Engineer: The target is a Dabb family protein from Ahrensia kielensis: MPQIEHCVFFKRAIKVSDNEIAKVMEKLASITERLNGASNFRSGTNISPEGLHQNFLDGFIIQFDDVAARDAYLVDDEHKLAGAMLVELINGGVDGLIVFDLPIISA

The starting design is a 77-residue minibinder: MEKTEEEKKEEEKEESMKRLRAIMQMVKSHQSDKEKYEKYKEDVKELIKGVKKRGISEDDPDFKEFIREMKEFFGLN

In silico complex, binder last:
């Protein structure tokens, strides 16, 4: 089974501070450290100059060993709470959220 | 099929209240786990602040009930 890069990009709501985002990112990082098969939490903001971001300017990525690890994350109670907290910081709720689960493919 | 702005807002509110009710049930299911109780207490406080900031009225009956139940469960003001 290939490793999965779980990529989440979102539109930050008006007047949401870097600190408010950081608090939720810290919680997601903590969840990543706790769950077996989850690793390498990374978050940041867009620095691409190409203007192709569609206003999804914040994001994070989590590596999963396989689909089962990704599925365990999706049903984790702490993740559900952190997800609810994140949605409240997003412009447009779920319409301001893009989720990509990318299987890592060797050439 | 295009939805009106009013229909979109009502759906977003219903989705939000569904998430809050699910969180309430999950939090209560861990009531005997002291570490989770204390951790979730702080997280729920932040969640309530976020919901208020994003425009669900404190007078909304569903949100008011959620706040009341969480304050009672966690012993908050």
């Amino acid at each position: 089974m290939p490793q999965i890069e779980h990529c989440v990009f979102f539109k930050r709501a008006i007047k949401v501070s870097d600190n408010e985002i950081a608090k939720v990112m810290e919680k997601l990082a903590s969840i990543t450290e706790r769950l077996n098969g989850a690793s390498n939490f990374r978050s940041g903001t867009n620095i691409s100059p190409e203007g192709l971001h569609q206003n999804f300017l914040d994001g994070f990525i989590i590596q999963f060993d396989d689909v089962a690890a990704r599925d365990a994350y999706l049903v984790d109670d702490e993740h559900k709470l952190a997800g609810a907290m994140l949605v409240e910081l997003i412009n447009g709720g779920v319409d301001g959220l893009i989720v990509f689960d990318l299987p890592i493919i060797s050439a | 099929m295009e939805k009106t702005e009013e229909e979109k807002k009502e759906e977003e509110k219903e989705e939000s209240m569904k998430r809050l009710r699910a969180i309430m049930q999950m939090v209560k299911s861990h009531q005997s786990d002291k570490e989770k109780y204390e951790k979730y207490k702080e997280d729920v406080k932040e969640l309530i602040k976020g919901v208020k900031k994003r425009g669900i009225s404190e007078d909304d009956p569903d949100f008011k009930e959620f706040i009341r139940e969480m304050k009672e469960f966690f012993g908050l003001n």

How does it sit?

Analyst: All the structures and outcomes here are model predictions, untested by experiment. Two binder helices lie against a largely helical stretch of the target, from Asp77 to Glu88. Binder Ile23, on helix 1, and Tyr40 and Leu47, on helix 2, cover the target's nonpolar Leu81, Ala84 and Met85. Around them, binder Lys39, Asp43 and Lys53 form salt bridges with target Glu78, Lys27 and Glu20, respectively.

Engineer: What happens with Lys39Asp, which reverses the charge facing target Glu78?

Analyst: Predicted affinity decreases. Asp39 makes a backbone hydrogen bond with target Lys27, but the salt bridge is gone, which probably explains the cost. The starting design remains the incumbent, our best so far.

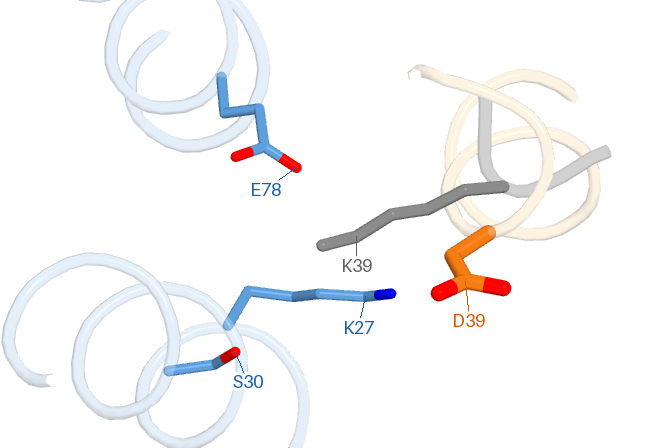
Lys39Asp, with the old side chain gray, the new one orange, and target Lys27, Ser30 and Glu78 blue. The close-ups each come from a single predicted structure, whose polar contacts are dashed; some don't hold up in repeat predictions, and the text doesn't count them.

Engineer: And Tyr40Val, Val51Tyr and Arg54Tyr together on helix 2?

Analyst: Tyr40 rests against target Glu78 and Leu81, and the other two against Glu88. The predicted effect is strongly negative. This variant cannot be placed reliably on the target, so its contacts offer no explanation and no single replacement can be blamed.

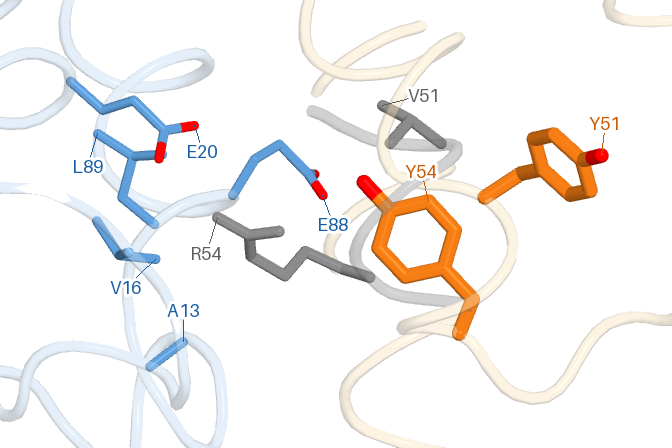
Arg54Tyr and Val51Tyr, overlaid on the earlier design's pose, with target Val16, Glu20, Glu88 and Leu89.

Engineer: Binder Ile23 touches target Lys80, Leu81 and Ala84. How does Ile23Leu fare?

Analyst: It decreases predicted affinity, and the binding position is again uncertain. Leucine is the same size but branches farther from the backbone, so shape may matter in this design, though that is only a guess.

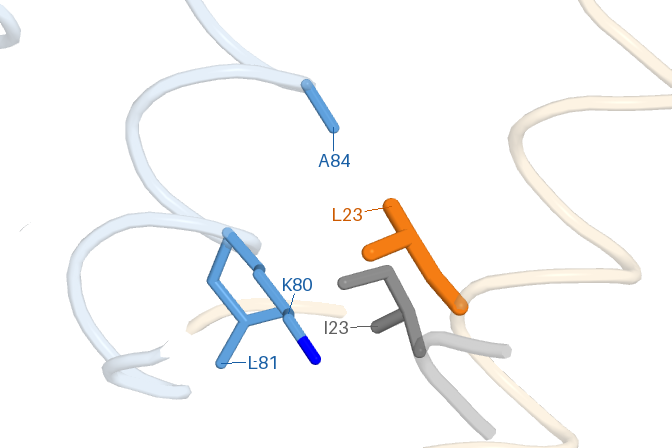
Ile23Leu beside target Lys80, Leu81 and Ala84.

Engineer: What about Gly50Ile, where helix 2 only grazes target Glu88?

Analyst: The predicted effect is positive, and this variant becomes the incumbent. Ile50 lies against target Met85, Glu88 and Leu89. Elsewhere, binder Ser16 gains a hydrogen bond to Glu88, while Tyr40 loses contact with target Glu78. Isoleucine probably covers nonpolar surface that glycine leaves open, and replacing glycine may also steady the helix.

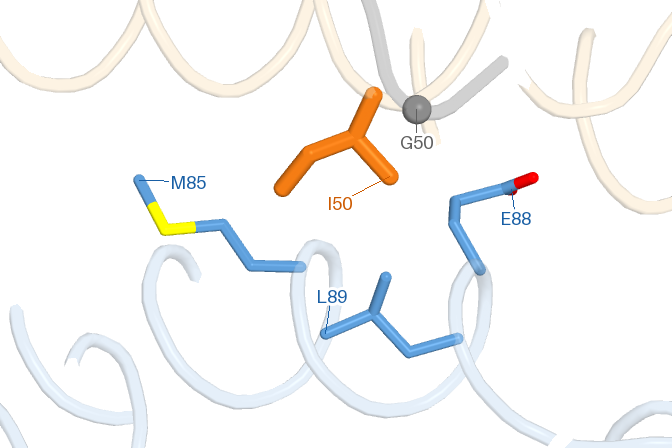
Gly50Ile with target Met85, Glu88 and Leu89.

Engineer: With Ile50 carried forward, what does Lys53Tyr do to the helix 2 salt bridge with target Glu20?

Analyst: Predicted affinity is essentially unchanged, so the incumbent stays. The bridge disappears and Tyr53 just brushes target Lys15, while binder His30 settles against target Asp77. That particular charge pair seems dispensable.

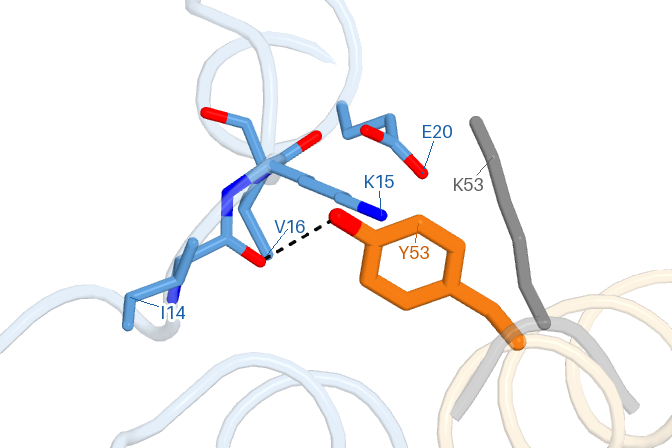
Lys53Tyr near target Ile14, Lys15, Val16 and Glu20.

Engineer: How about combining Glu15Arg, Met26Ile and Val44Phe?

Analyst: Met26, on helix 1, leans on target Asp77. Neither Glu15 on that helix nor Val44 on helix 2 has a lasting target contact. Predicted affinity increases, and all three replacements enter the incumbent. Ile26 touches target Asp77 and Lys80, Phe44 grazes Leu81, and Arg15 has no steady partner. Binder Tyr40 regains target Glu78, although Asp43 now sits near that like charge. Better packing is a plausible reason, but the credit cannot be divided among the three.

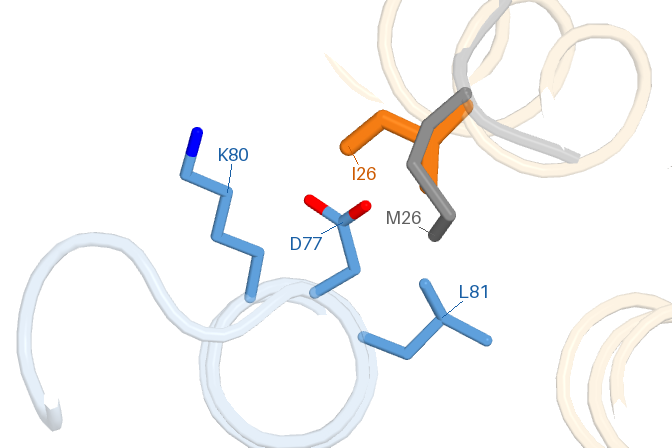
Met26Ile with target Asp77, Lys80 and Leu81.

Engineer: From there, what follows from Met17Glu, Ile23Met and Tyr40Leu?

Analyst: Met17, on helix 1, has no steady target partner. Ile23 now touches target Leu81 and Ala84, and Tyr40 spans Asp77, Glu78 and Leu81. The predicted effect is neutral, and none is kept. Met23 adds target Lys80, Leu40 retains only Glu78, and Glu17 stays unengaged. Binder Ile26 and Phe44 close in on Leu81, perhaps making up for the missing ring.

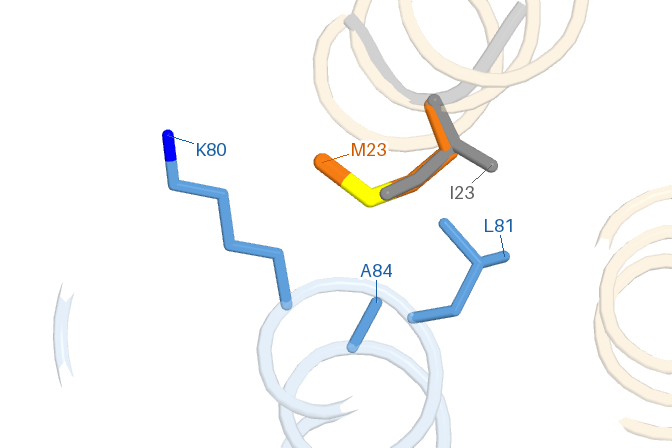
Ile23Met alongside target Lys80, Leu81 and Ala84.

Engineer: Suppose Met17Glu comes with His30Gln and Glu58Ser instead.

Analyst: His30, on helix 1, hydrogen-bonds to target Asp77, whereas Met17 and the loop residue Glu58 lack stable target contacts. Here predicted affinity decreases. Gln30 scarcely reaches Asp77, the other two remain unengaged, and binder Glu46 loses contact with target Met85. The lost hydrogen bond is a reasonable suspect, but this variant does not isolate it.

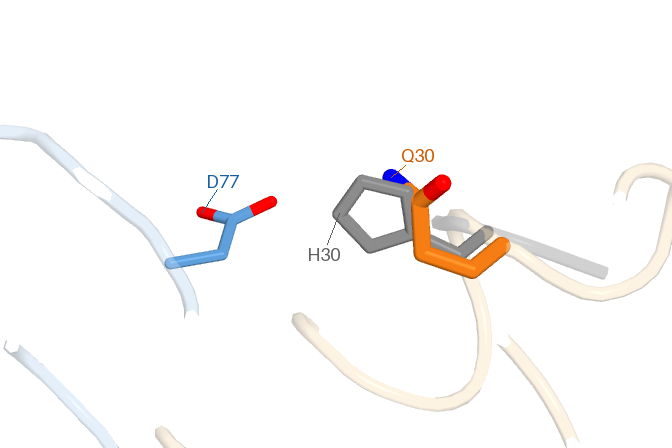
His30Gln and target Asp77.

Engineer: What does Ile23Leu do in the present incumbent, where the isoleucine rests on target Leu81 and Ala84?

Analyst: Predicted affinity holds about level, and Ile23 stays. Leu23 touches target Lys80 and Leu81. Binder Ile26 loses Lys80, while Phe44 gains packing against Leu81 and Arg54 against target Val16. Since the same replacement is unfavorable in the starting design, the replacements adopted in between may make the interface more forgiving.

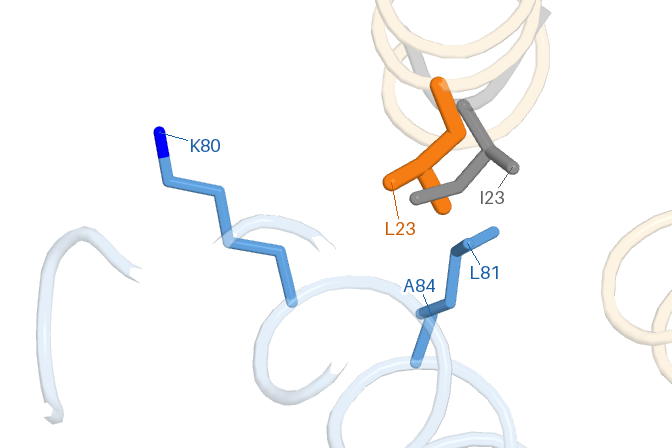
Ile23Leu shown with target Lys80, Leu81 and Ala84.

Engineer: And Ile23Met with His30Gln and Lys39Ile?

Analyst: Those positions supply the packing on target Leu81 and Ala84, the hydrogen bond to Asp77 and the salt bridge to Glu78. Predicted affinity decreases sharply. Met23 and Gln30 preserve their contacts, but Ile39 hardly meets Glu78, and binder Glu46 loses its bridge to target Lys27. Losing the lysine's charge would fit the Lys39Asp result, though the other replacements may contribute.

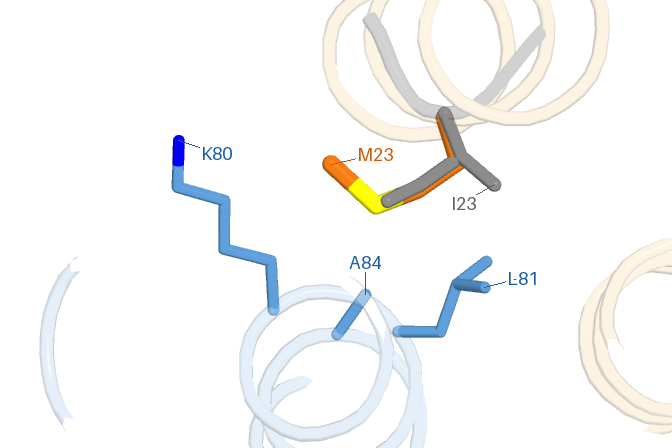
Ile23Met near target Lys80, Leu81 and Ala84.

Engineer: What about Glu58Ser alone, in the loop with no steady target contact?

Analyst: There is no appreciable predicted effect, and the incumbent stands. Ser58 finds no partner either. This suggests that the earlier decrease with Met17Glu and His30Gln owes little to the serine.

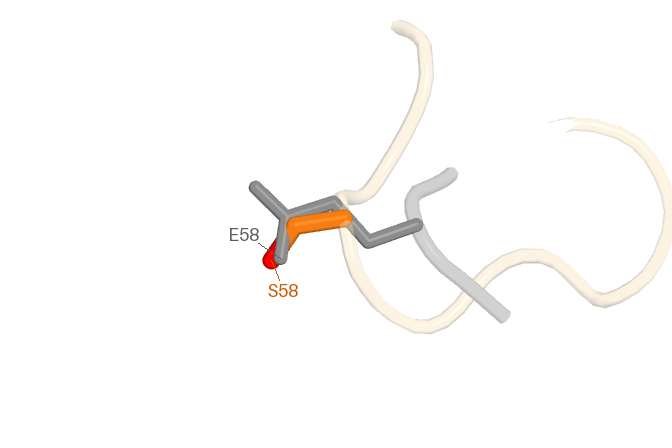
Glu58Ser, with no target residue close enough to draw.

Engineer: Binder Pro61, on helix 3, also lacks a lasting target contact. How does Pro61Glu do?

Analyst: Predicted affinity stays much the same, so proline is retained. Binder Ile26 picks up target Leu81, but Glu61 itself is probably too far from the interface to matter.

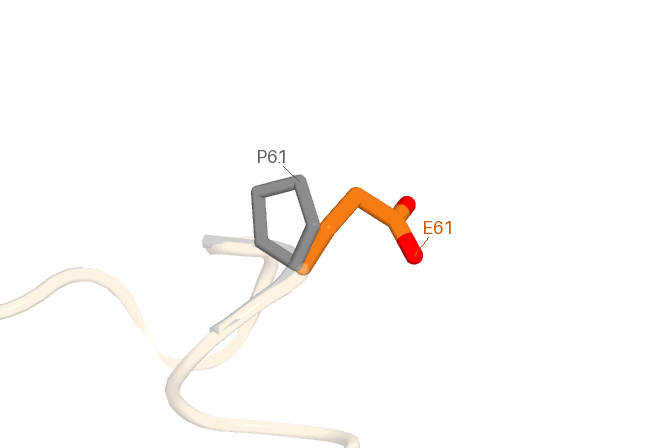
Pro61Glu, without any target residue in drawing range.

Engineer: What comes of Arg19Lys, Phe44Met and Lys53Tyr?

Analyst: Arg19, on helix 1, lies across target Ala84 and Val87 and forms a salt bridge with Glu88. Phe44 skims Leu81, and Lys53 pairs with Glu20. The predicted effect is large and negative. Lys19 keeps only Ala84, Met44 still skims Leu81, and Tyr53 brushes target Lys15 and Glu20. Since Lys53Tyr alone is neutral in an earlier incumbent, suspicion falls on the other two, especially Arg19Lys. Lysine keeps the charge but lacks arginine's reach and broad hydrogen-bonding tip.

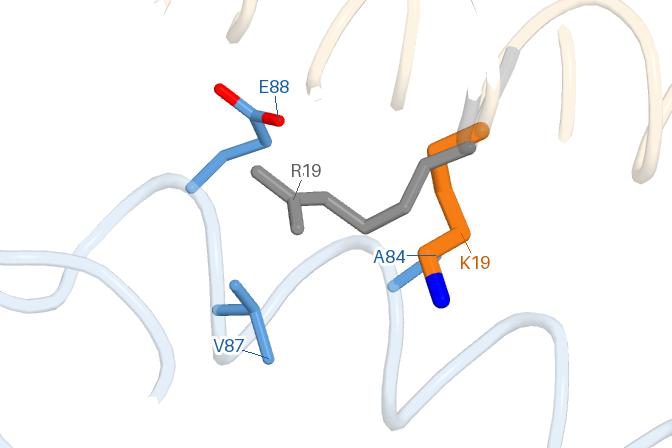
Arg19Lys with target Ala84, Val87 and Glu88.

Engineer: On helix 2, Asp43 bridges to target Lys27, touches Leu81 and Met85, and sits near the like charge of Glu78. What does Asp43Phe give?

Analyst: A decrease in predicted affinity. Phe43 rests against target Lys27, Glu78 and Leu81, but gives up the salt bridge and Met85. Pairing with the lysine seems worth more than adding a ring and relieving the repulsion.

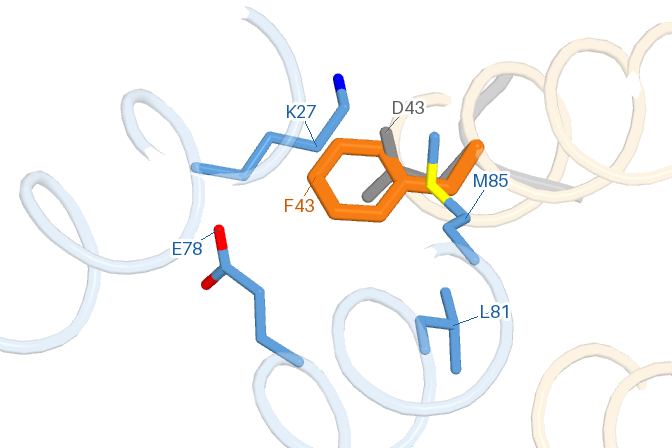
Asp43Phe among target Lys27, Glu78, Leu81 and Met85.

Engineer: How about Ser16Arg, Arg19Lys and Asp43Gln?

Analyst: Ser16, on helix 1, hydrogen-bonds to target Glu88, while Arg19 and Asp43 bridge to Glu88 and Lys27. Predicted affinity decreases steeply. Arg16 forms its own bridge to Glu88, but Lys19 retains only target Ala84, and Gln43 only Met85. Binder Leu47, Ile50 and Val51 also lose their contacts with target Ala84, Met85 and Glu88, respectively. The new bridge and some fresh packing elsewhere apparently cannot offset these losses, though no one replacement is shown to be responsible.

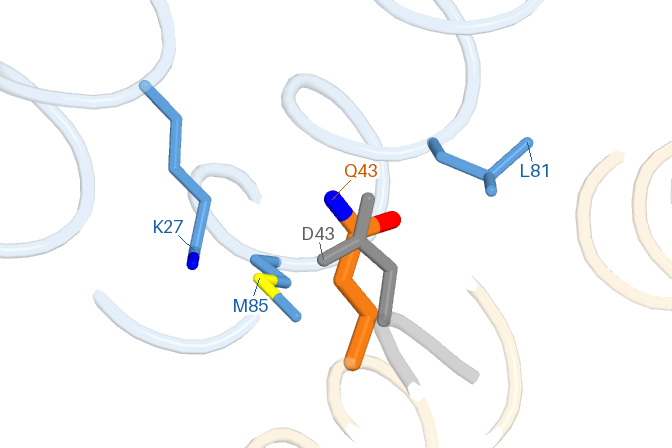
Asp43Gln beside target Lys27, Leu81 and Met85.

Engineer: And Tyr40Leu by itself, replacing the ring that covers target Asp77, Glu78 and Leu81?

Analyst: The predicted effect is negligible, so Tyr40 stays. Leu40 keeps Glu78 and Leu81. Binder Lys36 gains a salt bridge to Glu78 but also nears the like charge of target Arg34. A sizeable nonpolar side chain appears sufficient here.

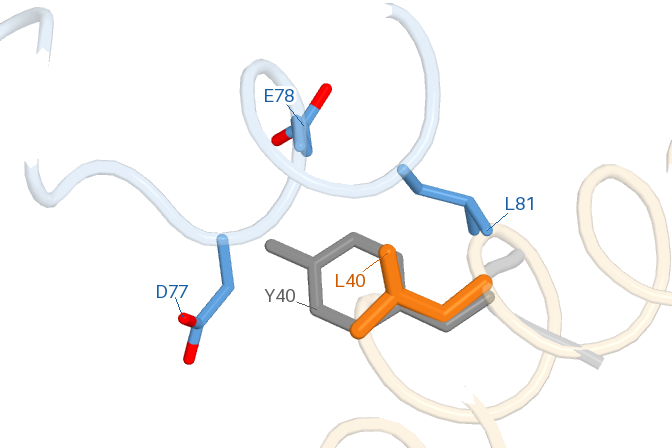
Tyr40Leu with target Asp77, Glu78 and Leu81.

Engineer: Which design is best overall?

Analyst: The incumbent carrying Glu15Arg, Met26Ile, Val44Phe and Gly50Ile. Its predicted affinity is far above that of the starting design, and its interface is modelled with confidence. Its sequence is: MEKTEEEKKEEEKERSMKRLRAIMQIVKSHQSDKEKYEKYKEDFKELIKIVKKRGISEDDPDFKEFIREMKEFFGLN

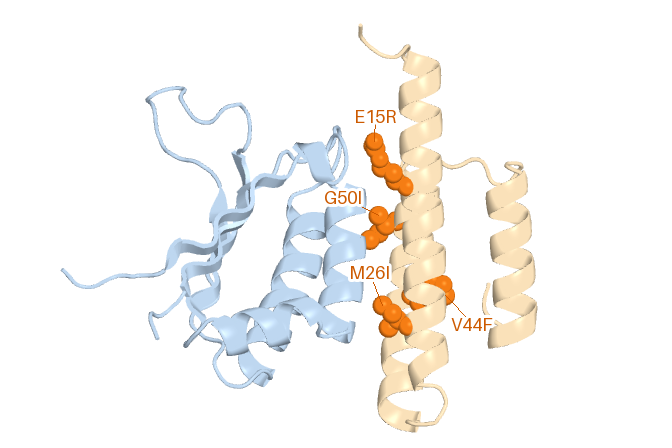
The final complex, with the target pale blue, the binder pale orange, and side chains that differ from the start as orange spheres.

Engineer: So what does this target want from a binder?

Analyst: The predictions favor nonpolar cover over target Leu81, Ala84, Met85 and Leu89, supplied by binder Ile23, Tyr40, Leu47 and Ile50. Isoleucine in place of glycine at 50 is the one gain traced to a single replacement, while Arg15, Ile26 and Phe44 are supported only as a group. In the final design, leucine is tolerated at 23 or 40.

Around that patch, they favor matched polar partners: binder Lys39 for target Glu78, Asp43 and Glu46 for Lys27, Arg19 and Ser16 for Glu88, and His30 for Asp77. The evidence is most direct for a positive side chain at 39 and a negative one at 43. For Arg19 and His30 it comes from combined replacements, and for Ser16 and Glu46 mainly from modelled contacts.

The replacements made singly at 53, 58 and 61 offer no predicted gain. What the predictions discourage is giving up the charge pairs at 39 and 43, shrinking Tyr40 to valine while putting tyrosines at 51 and 54, and assuming that lysine can stand in for Arg19.